The target is a SprT-like domain-containing protein from Maribacter sp.

Target sequence: MKKKKIDIPIYGGDLTIYHSKTLKYVRKKHKLVSTNGFDAITFRTYAKNGYARYYLAFKKDVDAGIIAHEALHIVSFIFQDYKIKFQLKNDEPQCYLLEWIVKQVHEFIDEK

Starting nanobody, numbered sequentially along the chain: QVQLQESGGGLVQAGGSLRLSCAASGNTSGINFMGWYRQAPGKERELVAGIFSGGGTLYADSVKGRFTISRDNAKNTVYLQMNSLKPEDTAVYYCAVSRTGNIFVPGDKHYWGQGTQVTVSS

Folding the sequences together gives this model.
Amino acid sequence: MKKKKIDIPIYGGDLTIYHSKTLKYVRKKHKLVSTNGFDAITFRTYAKNGYARYYLAFKKDVDAGIIAHEALHIVSFIFQDYKIKFQLKNDEPQCYLLEWIVKQVHEFIDEK
Amino acid sequence: QVQLQESGGGLVQAGGSLRLSCAASGNTSGINFMGWYRQAPGKERELVAGIFSGGGTLYADSVKGRFTISRDNAKNTVYLQMNSLKPEDTAVYYCAVSRTGNIFVPGDKHYWGQGTQVTVSS
């Protein structure tokens, strides 16, 4: 099991990425409900002061489509927490954030 | 501040149907997600089906095609239609609501129903 914690630029909070054979450790550590039937999951927690922590966890064999799917959930959580609206005519903010998250995931997968 | 009243559980033979209901009352403003979880003896609580305020749904793989979730926003009520029931569907079914859509993290919300027993005999 590998993990990496990254501060989120611009918006605040942090992102923790887990990469493992199973989601068992993540489920037990964060007291989640059963993750059976999911190859990847996204969730968030908050510190007492409201500091947001975002989590992306996936199995070693997920594809780029699943990674992009979960990354979009992180974008949505961040925008919800910072009260930023998804806009169709000005979509570059959500697109750049999504691109950044996907890049962090791929860089992490390539690390030793 | 949110009270959940579940109904519709019981004993049914395999292949049968049940319809669960959960009515939310109290401070219901801002509820984004309503859903059903289940827990069989000796097993972890698992998500069965959920519906978001915008109408999006999700289902566990084990119930796709057999269970249908629906929501009456005027009544703040969620329904789970369970068809083609199998003995492995036997569990206590819990209604839950969330303002955040954070569907894997149960502990922060304490907006859970008391549970209703569903028993499917073979």
């Amino acid at each position: 099991m590998k993990k990496k914690k990254i501060d989120i630029p611009i918006y605040g909070g942090d992102l923790t990425i887990y990469h493992s054979k199973t989601l068992k450790y993540v489920r037990k550590k964060h007291k989640l409900v059963s993750t059976n039937g999911f190859d990847a999951i996204t969730f968030r927690t908050y510190a007492k002061n409201g500091y947001a922590r975002y989590y992306l966890a996936f199995k070693k064999d997920v594809d780029a489509g699943i990674i992009a799917h979960e990354a979009l959930h992180i974008v949505s959580f961040i925008f919800q927490d910072y009260k930023i609206k998804f806009q169709l005519k000005n979509d570059e903010p959500q697109c750049y954030l999504l691109e950044w998250i996907v890049k962090q995931v791929h860089e992490f997968i390539d690390e030793k | 501040q949110v009270q959940l009243q579940e109904s519709g559980g019981g004993l049914v033979q395999a292949g049968g149907s049940l319809r669960l209901s959960c009515a939310a009352s109290g401070n219901t403003s801002g509820i984004n997600f309503m859903g059903w979880y289940r827990q069989a003896p000796g097993k972890e609580r698992e998500l069965v089906a959920g519906i978001f305020s915008g109408g999006g749904t999700l289902y566990a793989d084990s119930v796709k095609g057999r269970f249908t979730i629906s929501r009456d926003n005027a009544k703040n009520t969620v329904y789970l239609q369970m068809n083609s029931l199998k003995p492995e569907d036997t569990a206590v079914y819990y209604c839950a609501v969330s303002r955040t859509g954070n569907i894997f993290v149960p502990g922060d919300k304490h907006y859970w129903g008391q549970g209703t027993q569903v028993t499917v005999s073979s």

The structures and binding changes described here are computed predictions for each variant, not measurements.

## Design 1: N102R and F104N

These two swaps in the nanobody's CDR3 loop lower its predicted affinity. One adds a positive charge, and the other trades an aromatic ring for a small amide. Neither this variant nor the starting nanobody can be placed reliably on the target, so contacts cannot explain the drop. The starting sequence remains the working design.

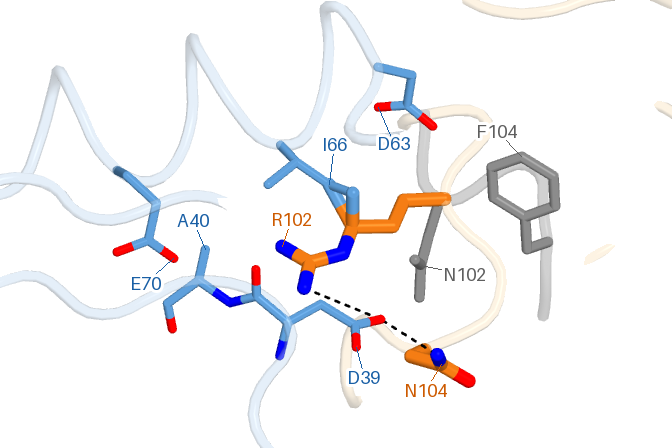
F104N and N102R near target D39, A40, D63, I66 and E70, with the old binder laid onto the new pose; in close-ups, old side chains are gray, new ones orange and target residues blue. Here and below, any dashes link polar atoms that lie close in one sampled model; the text goes by what most predictions agree on, which may be fewer bonds.

## Design 2: T100E and F104M

Judged against the working design, T100E with F104M confers diminished predicted binding. Methionine keeps CDR3 position 104 hydrophobic but lacks the flat ring, while glutamate brings a negative charge to position 100. The pose is still too uncertain to interpret, and both swaps are dropped.

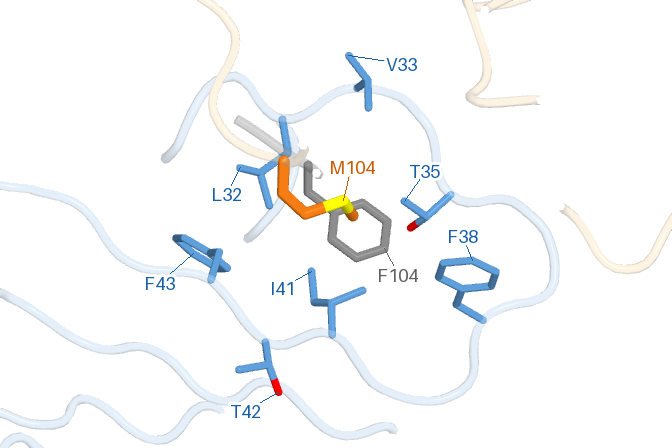
F104M beside target L32, V33, T35, F38, I41 and F43.

## Design 3: N32L and K109G

For N32L in CDR1 with K109G in CDR3, the modelled result is a gain in binding. A credible pose now emerges, in which the new leucine just grazes target Q80 and the glycine makes no lasting contact. Such sparse contacts do not explain the gain, though the swaps may influence how the loops sit. Both enter the working design.

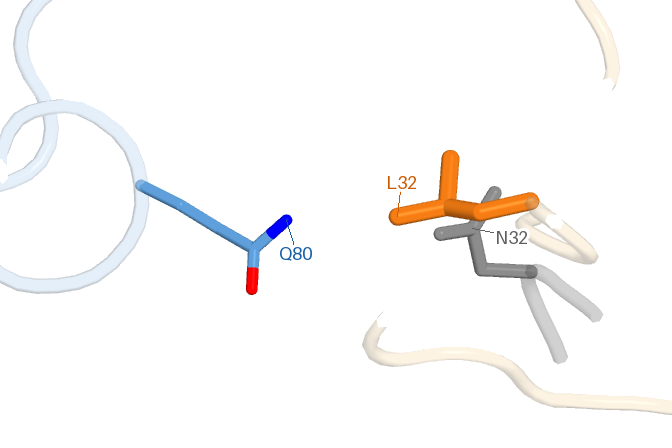
N32L beside target Q80.

## Design 4: V105Y and P106Y

Putting tyrosines at these neighboring CDR3 positions raises predicted affinity greatly. Binder V105 lies against target F43 alone, whereas Y105 reaches target L32, F43 and T45. Binder P106 rests on target V33, but Y106 finds no stable partner. In the framework, binder W112 gains contact with target V33, and binder D61 leaves target G37.

A broad ring suits the largely nonpolar patch around target F43, so Y105 is the likelier contributor, although the swaps are not tested separately. Both are carried forward.

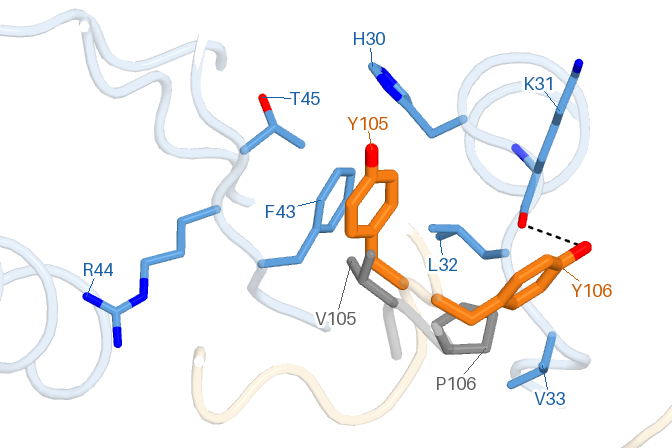
V105Y and P106Y among target H30, K31, L32, V33, F43, R44 and T45.

## Design 5: G56M and H110F

Compared with the working design, G56M in CDR2 and H110F in CDR3 confer improved predicted binding. Neither position holds a contact with the target before or after. Nearby, however, binder Y105 now reaches target K31, and binder Y106 forms a backbone-to-backbone hydrogen bond with that lysine, while binder F104 loses touch with target L32. The benefit may be indirect, through a small adjustment of CDR3. Both swaps join the working design.

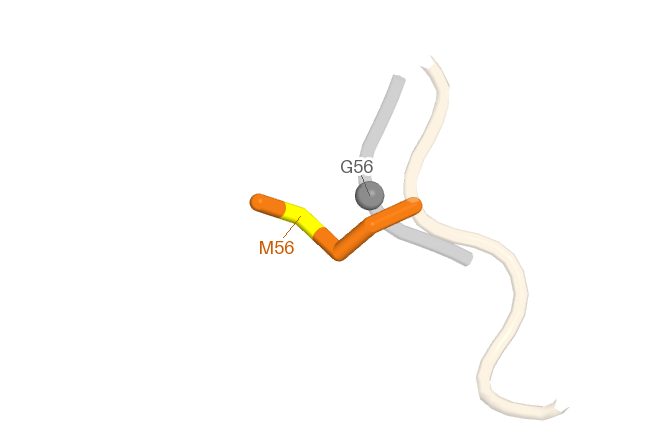
G56M, with no target residue close enough to be drawn.

## Design 6: F104V and G107M

The computed result for F104V with G107M is a large loss of binding. In the working design, binder F104 nestles among target V33, T35, F38 and I41, and its backbone hydrogen-bonds to that of V33. Binder G107 only brushes target K31.

The variant has no reliable pose. Valine may be too short to fill the ring's hydrophobic site, and methionine may crowd the loop or restrict a bend that glycine allows. Neither is kept.

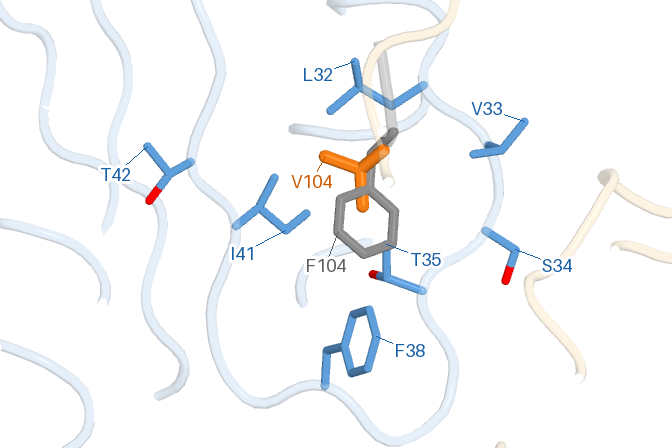
F104V among target L32, V33, S34, T35, F38, I41 and T42.

## Design 7: I103A and Y106P

Together, I103A and Y106P leave predicted affinity about unchanged. Binder position 103 skims target V33 with either side chain. Y106 lies along target K31, L32 and V33, whereas proline keeps only the V33 contact and loses the hydrogen bond to K31. Binder Y105 also lets go of K31.

New contacts elsewhere may compensate: binder E46 hydrogen-bonds to target N36, and binder L47 and F52 meet target F38 and H73, respectively. With no clear gain, the working design stands.

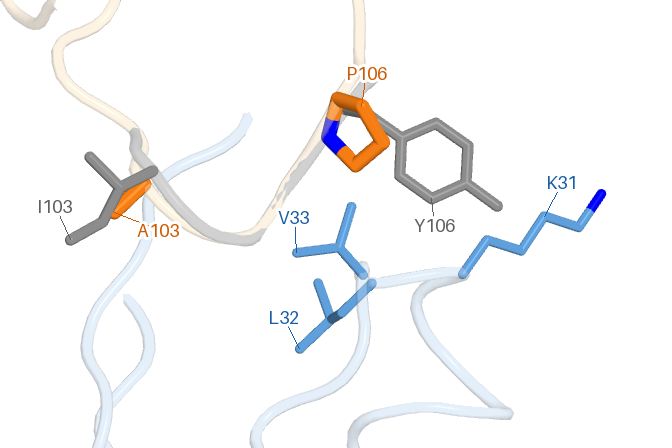
Y106P and I103A beside target K31, L32 and V33.

## Design 8: G101W and Y106I

Relative to the working design, G101W with Y106I confers greatly diminished predicted binding. Binder G101 only grazes target R44 and F77, while tryptophan presses against target H73 and F77. At position 106, isoleucine retains only target V33.

Binder N102 gains contact with target R44 and F77, and binder R45 with target V33. However, binder T100 loses its backbone hydrogen bond to target R44, and binder Y105 and W112 lose target K31 and V33, respectively. The bulky indole may win its contacts by pushing the loop out of place. Both swaps are discarded.

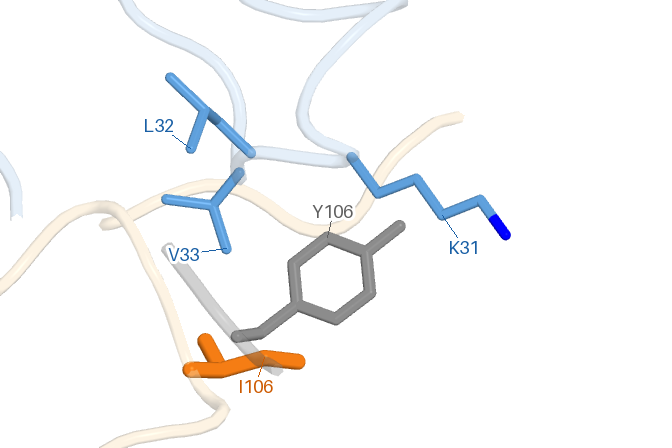
Y106I beside target K31, L32 and V33.

## Design 9: T100S and Y106N

For the T100S and Y106N variant, the prediction is a loss relative to the working design. Serine preserves the hydrogen bond to target R44, as expected for a bond made by the binder's backbone. Asparagine only brushes target K31 and V33, giving up the tyrosine's packing and hydrogen bond, and binder Y105 also loses K31.

Binder L58 gains target F38, and binder F104 gains target L32 and S34, but these apparently do not compensate. A small polar group may suit the greasy stretch beside position 106 poorly. The working design is unchanged.

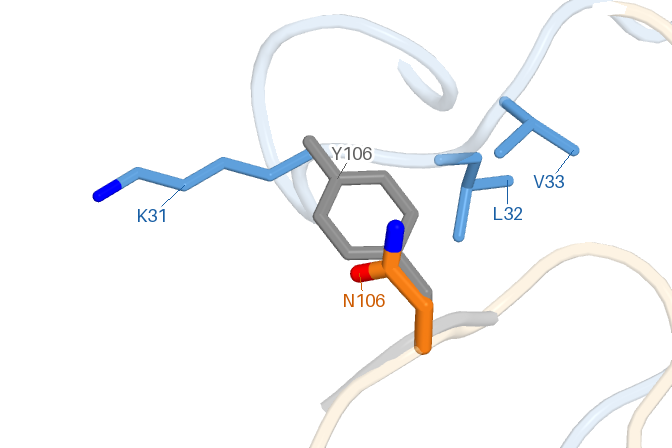
Y106N beside target K31, L32 and V33.

## Design 10: N102D and Y106S

This pair lowers predicted affinity sharply. Binder N102 rests on target F43 and hydrogen-bonds to the backbone of target R44. Aspartate keeps the packing but loses the bond, plausibly because it has asparagine's shape without its hydrogen-bond donor.

Serine at 106 makes no sustained contact, and binder Y105 loses target K31. Binder T100 and F104 pick up packing against target R44 and L32, respectively, but two hydrogen bonds are gone, and either swap could account for the drop. Neither is retained.

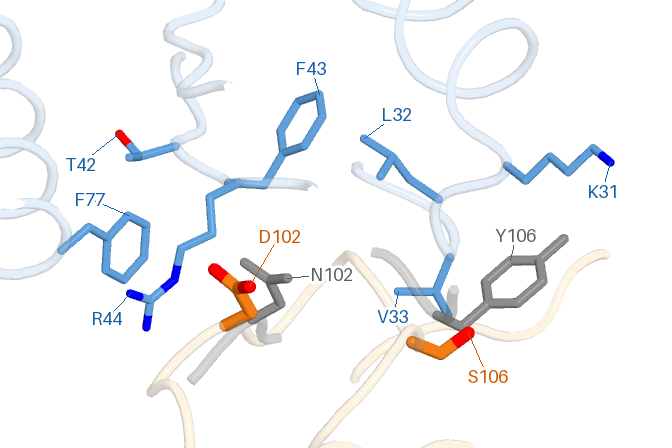
N102D and Y106S among target K31, L32, V33, T42, F43, R44 and F77.

## Design 11: T100W and N102R

Set against the working design, T100W with N102R confers much weaker predicted binding. The original residues both hydrogen-bond to target R44, and the variant cannot be placed with confidence. Two large side chains may not fit where the loop runs so close to the target strand, and the new arginine could also be repelled by target R44. Both are set aside.

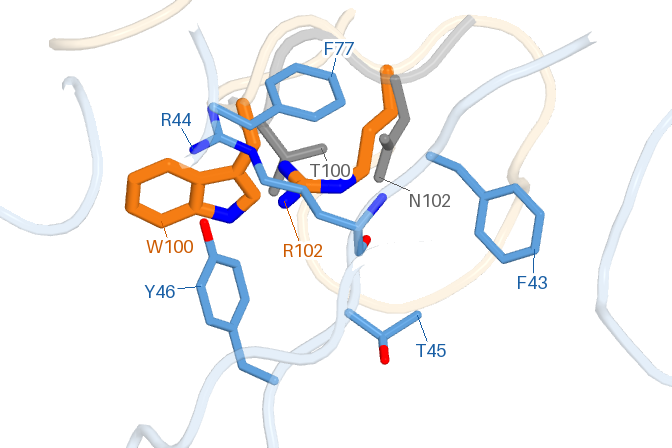
N102R and T100W near target F43, R44, T45, Y46 and F77, with the variant laid onto the earlier design's pose.

## Design 12: Y105G and Y106W

The modelled outcome for Y105G with Y106W is a large loss of binding. Binder Y105 spans target K31, L32, F43 and T45, whereas glycine merely grazes target V33. Tryptophan at 106 leaves target K31 and V33 and covers L32, F43, R44 and F77, partly taking over the vacated surface.

The pose shifts, bringing binder framework residues E44 and L47 to target S34, and binder R45 to target V33. Binder T100 and N102 both lose their hydrogen bonds to target R44, and N102 leaves target F43. A ring one position along seems unable to substitute without disturbing the loop, and the working design stays.

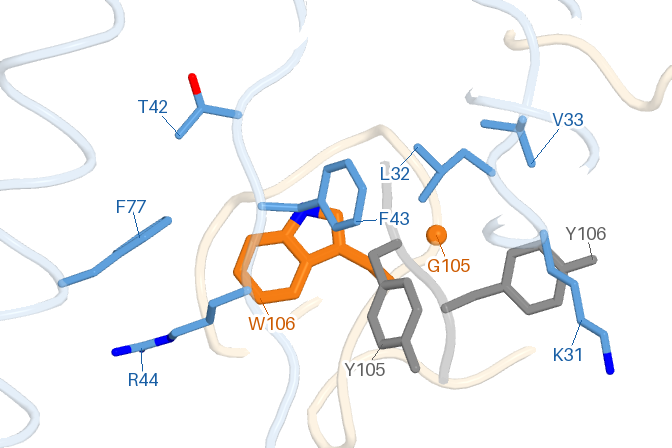
Y106W and Y105G among target K31, L32, V33, T42, F43, R44 and F77.

## Design 13: N102Q and Y105R

These swaps reduce predicted affinity greatly. Both replace binder residues that lie against target F43, and no dependable pose remains. Glutamine's extra carbon may misplace the amide that bonds to the backbone of target R44, while arginine puts a flexible, charged chain on a patch that accommodates a ring. Neither goes forward.

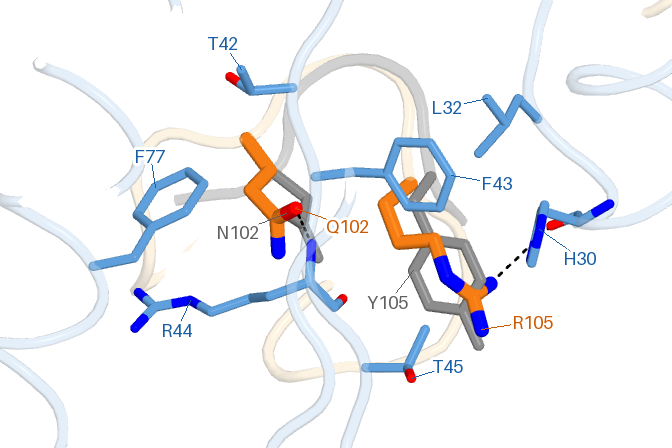
Y105R and N102Q among target H30, L32, T42, F43, R44, T45 and F77.

## Design 14: Y105S and Y106L

Next to the working design, Y105S with Y106L confers far poorer predicted binding. Serine makes only a glancing contact with target L32, leaving K31, F43 and T45 without the tyrosine. Leucine still lies against target K31 and V33 but lacks the backbone bond, and binder F104 regains target L32. The lost ring at 105 is a likely cause, since serine offers a hydroxyl with little surface behind it. Both swaps are dropped.

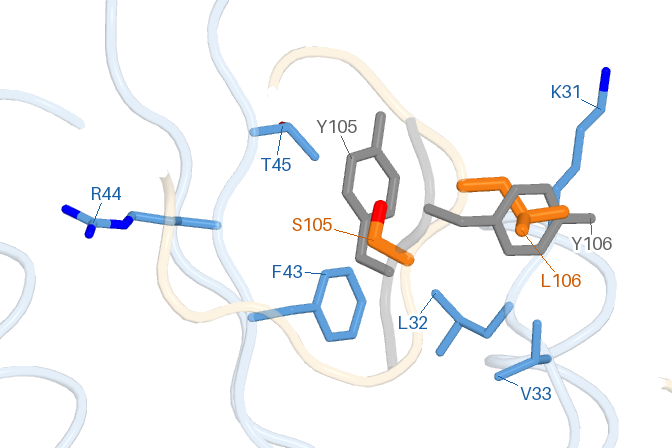
Y106L and Y105S among target K31, L32, V33, F43, R44 and T45.

## Design 15: N102S and G107E

For N102S with G107E, the computed result is a steep loss of binding, with no trustworthy pose. Serine may be too short to reproduce the asparagine's contacts with target F43 and R44. Glutamate could in principle pair with target K31, which binder G107 skims, but the loop may need glycine's flexibility more. The working design is retained.

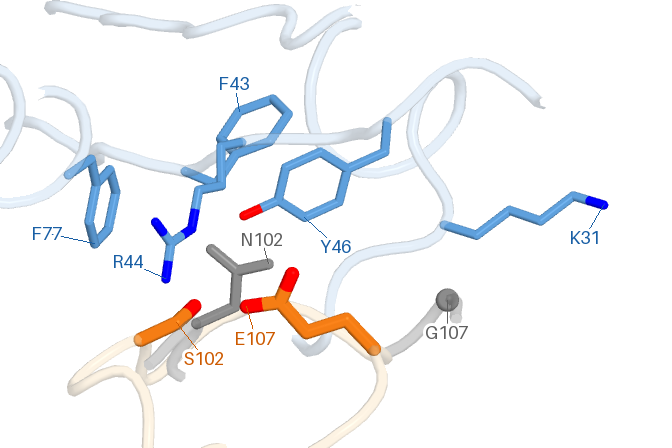
N102S and G107E near target K31, F43, R44, Y46 and F77.

## Design 16: R99K and Y106P

Together, R99K and Y106P raise predicted affinity. Binder position 99 stays positively charged and holds no contact with the target in either form. Proline only lightly touches target K31, L32 and V33, the backbone bond to K31 disappears, and binder Y105 loses K31 as well.

These contacts do not explain the gain. Proline may help by stiffening the loop, but it gives no net gain alongside I103A in design 7, so its share is uncertain. Both swaps are kept.

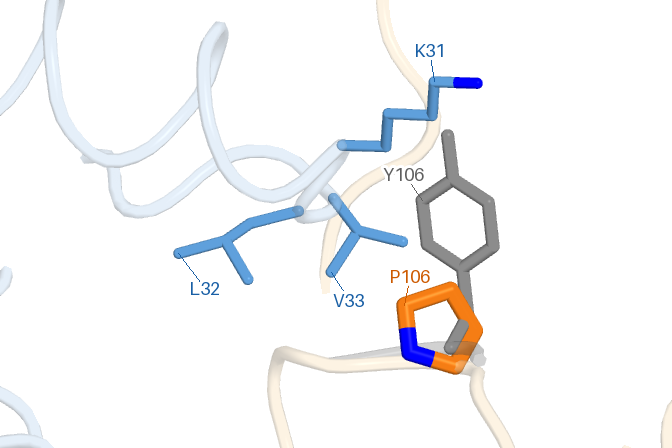
Y106P beside target K31, L32 and V33.

## What the target favors

Design 16 is the best overall, with a confidently modelled interface and far better predicted binding than the start. It carries N32L, G56M, R99K, V105Y, K109G and H110F, with position 106 back to its original proline.

Final sequence: QVQLQESGGGLVQAGGSLRLSCAASGNTSGILFMGWYRQAPGKERELVAGIFSGGMTLYADSVKGRFTISRDNAKNTVYLQMNSLKPEDTAVYYCAVSKTGNIFYPGDGFYWGQGTQVTVSS

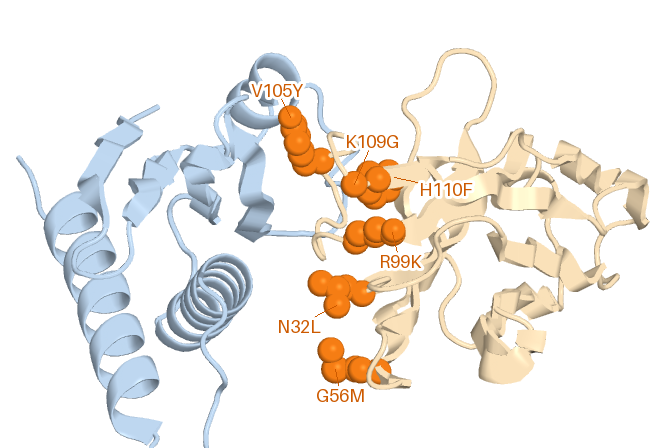
The final complex, with the target pale blue, the binder pale orange and side chains that differ from the start as orange spheres.

The predictions favor a CDR3 that combines two aromatic rings with closely placed hydrogen bonds. Binder F104 fills the site formed by target V33, T35, F38 and I41 and pairs its backbone with V33, while binder Y105 covers target L32, F43 and T45. Binder N102 supplies a short, neutral amide that rests on target F43 and bonds to the R44 backbone, and binder T100 bonds to R44 through its own main chain.

Around this core, binder Y37 and W112 contact target V33, and binder L58 meets target F38. Binder E44 forms a salt bridge with target R27, and binder R45 pairs backbones with target S34.

Because every swap comes with a partner, individual preferences remain inferences. The predictions favor keeping F104, Y105 and N102, with proline or tyrosine at 106 and glycine at 107. They argue against bulky residues at binder positions 100 and 101, a charge or change of length at 102, loss of either ring at 104 or 105, and small polar residues at 106.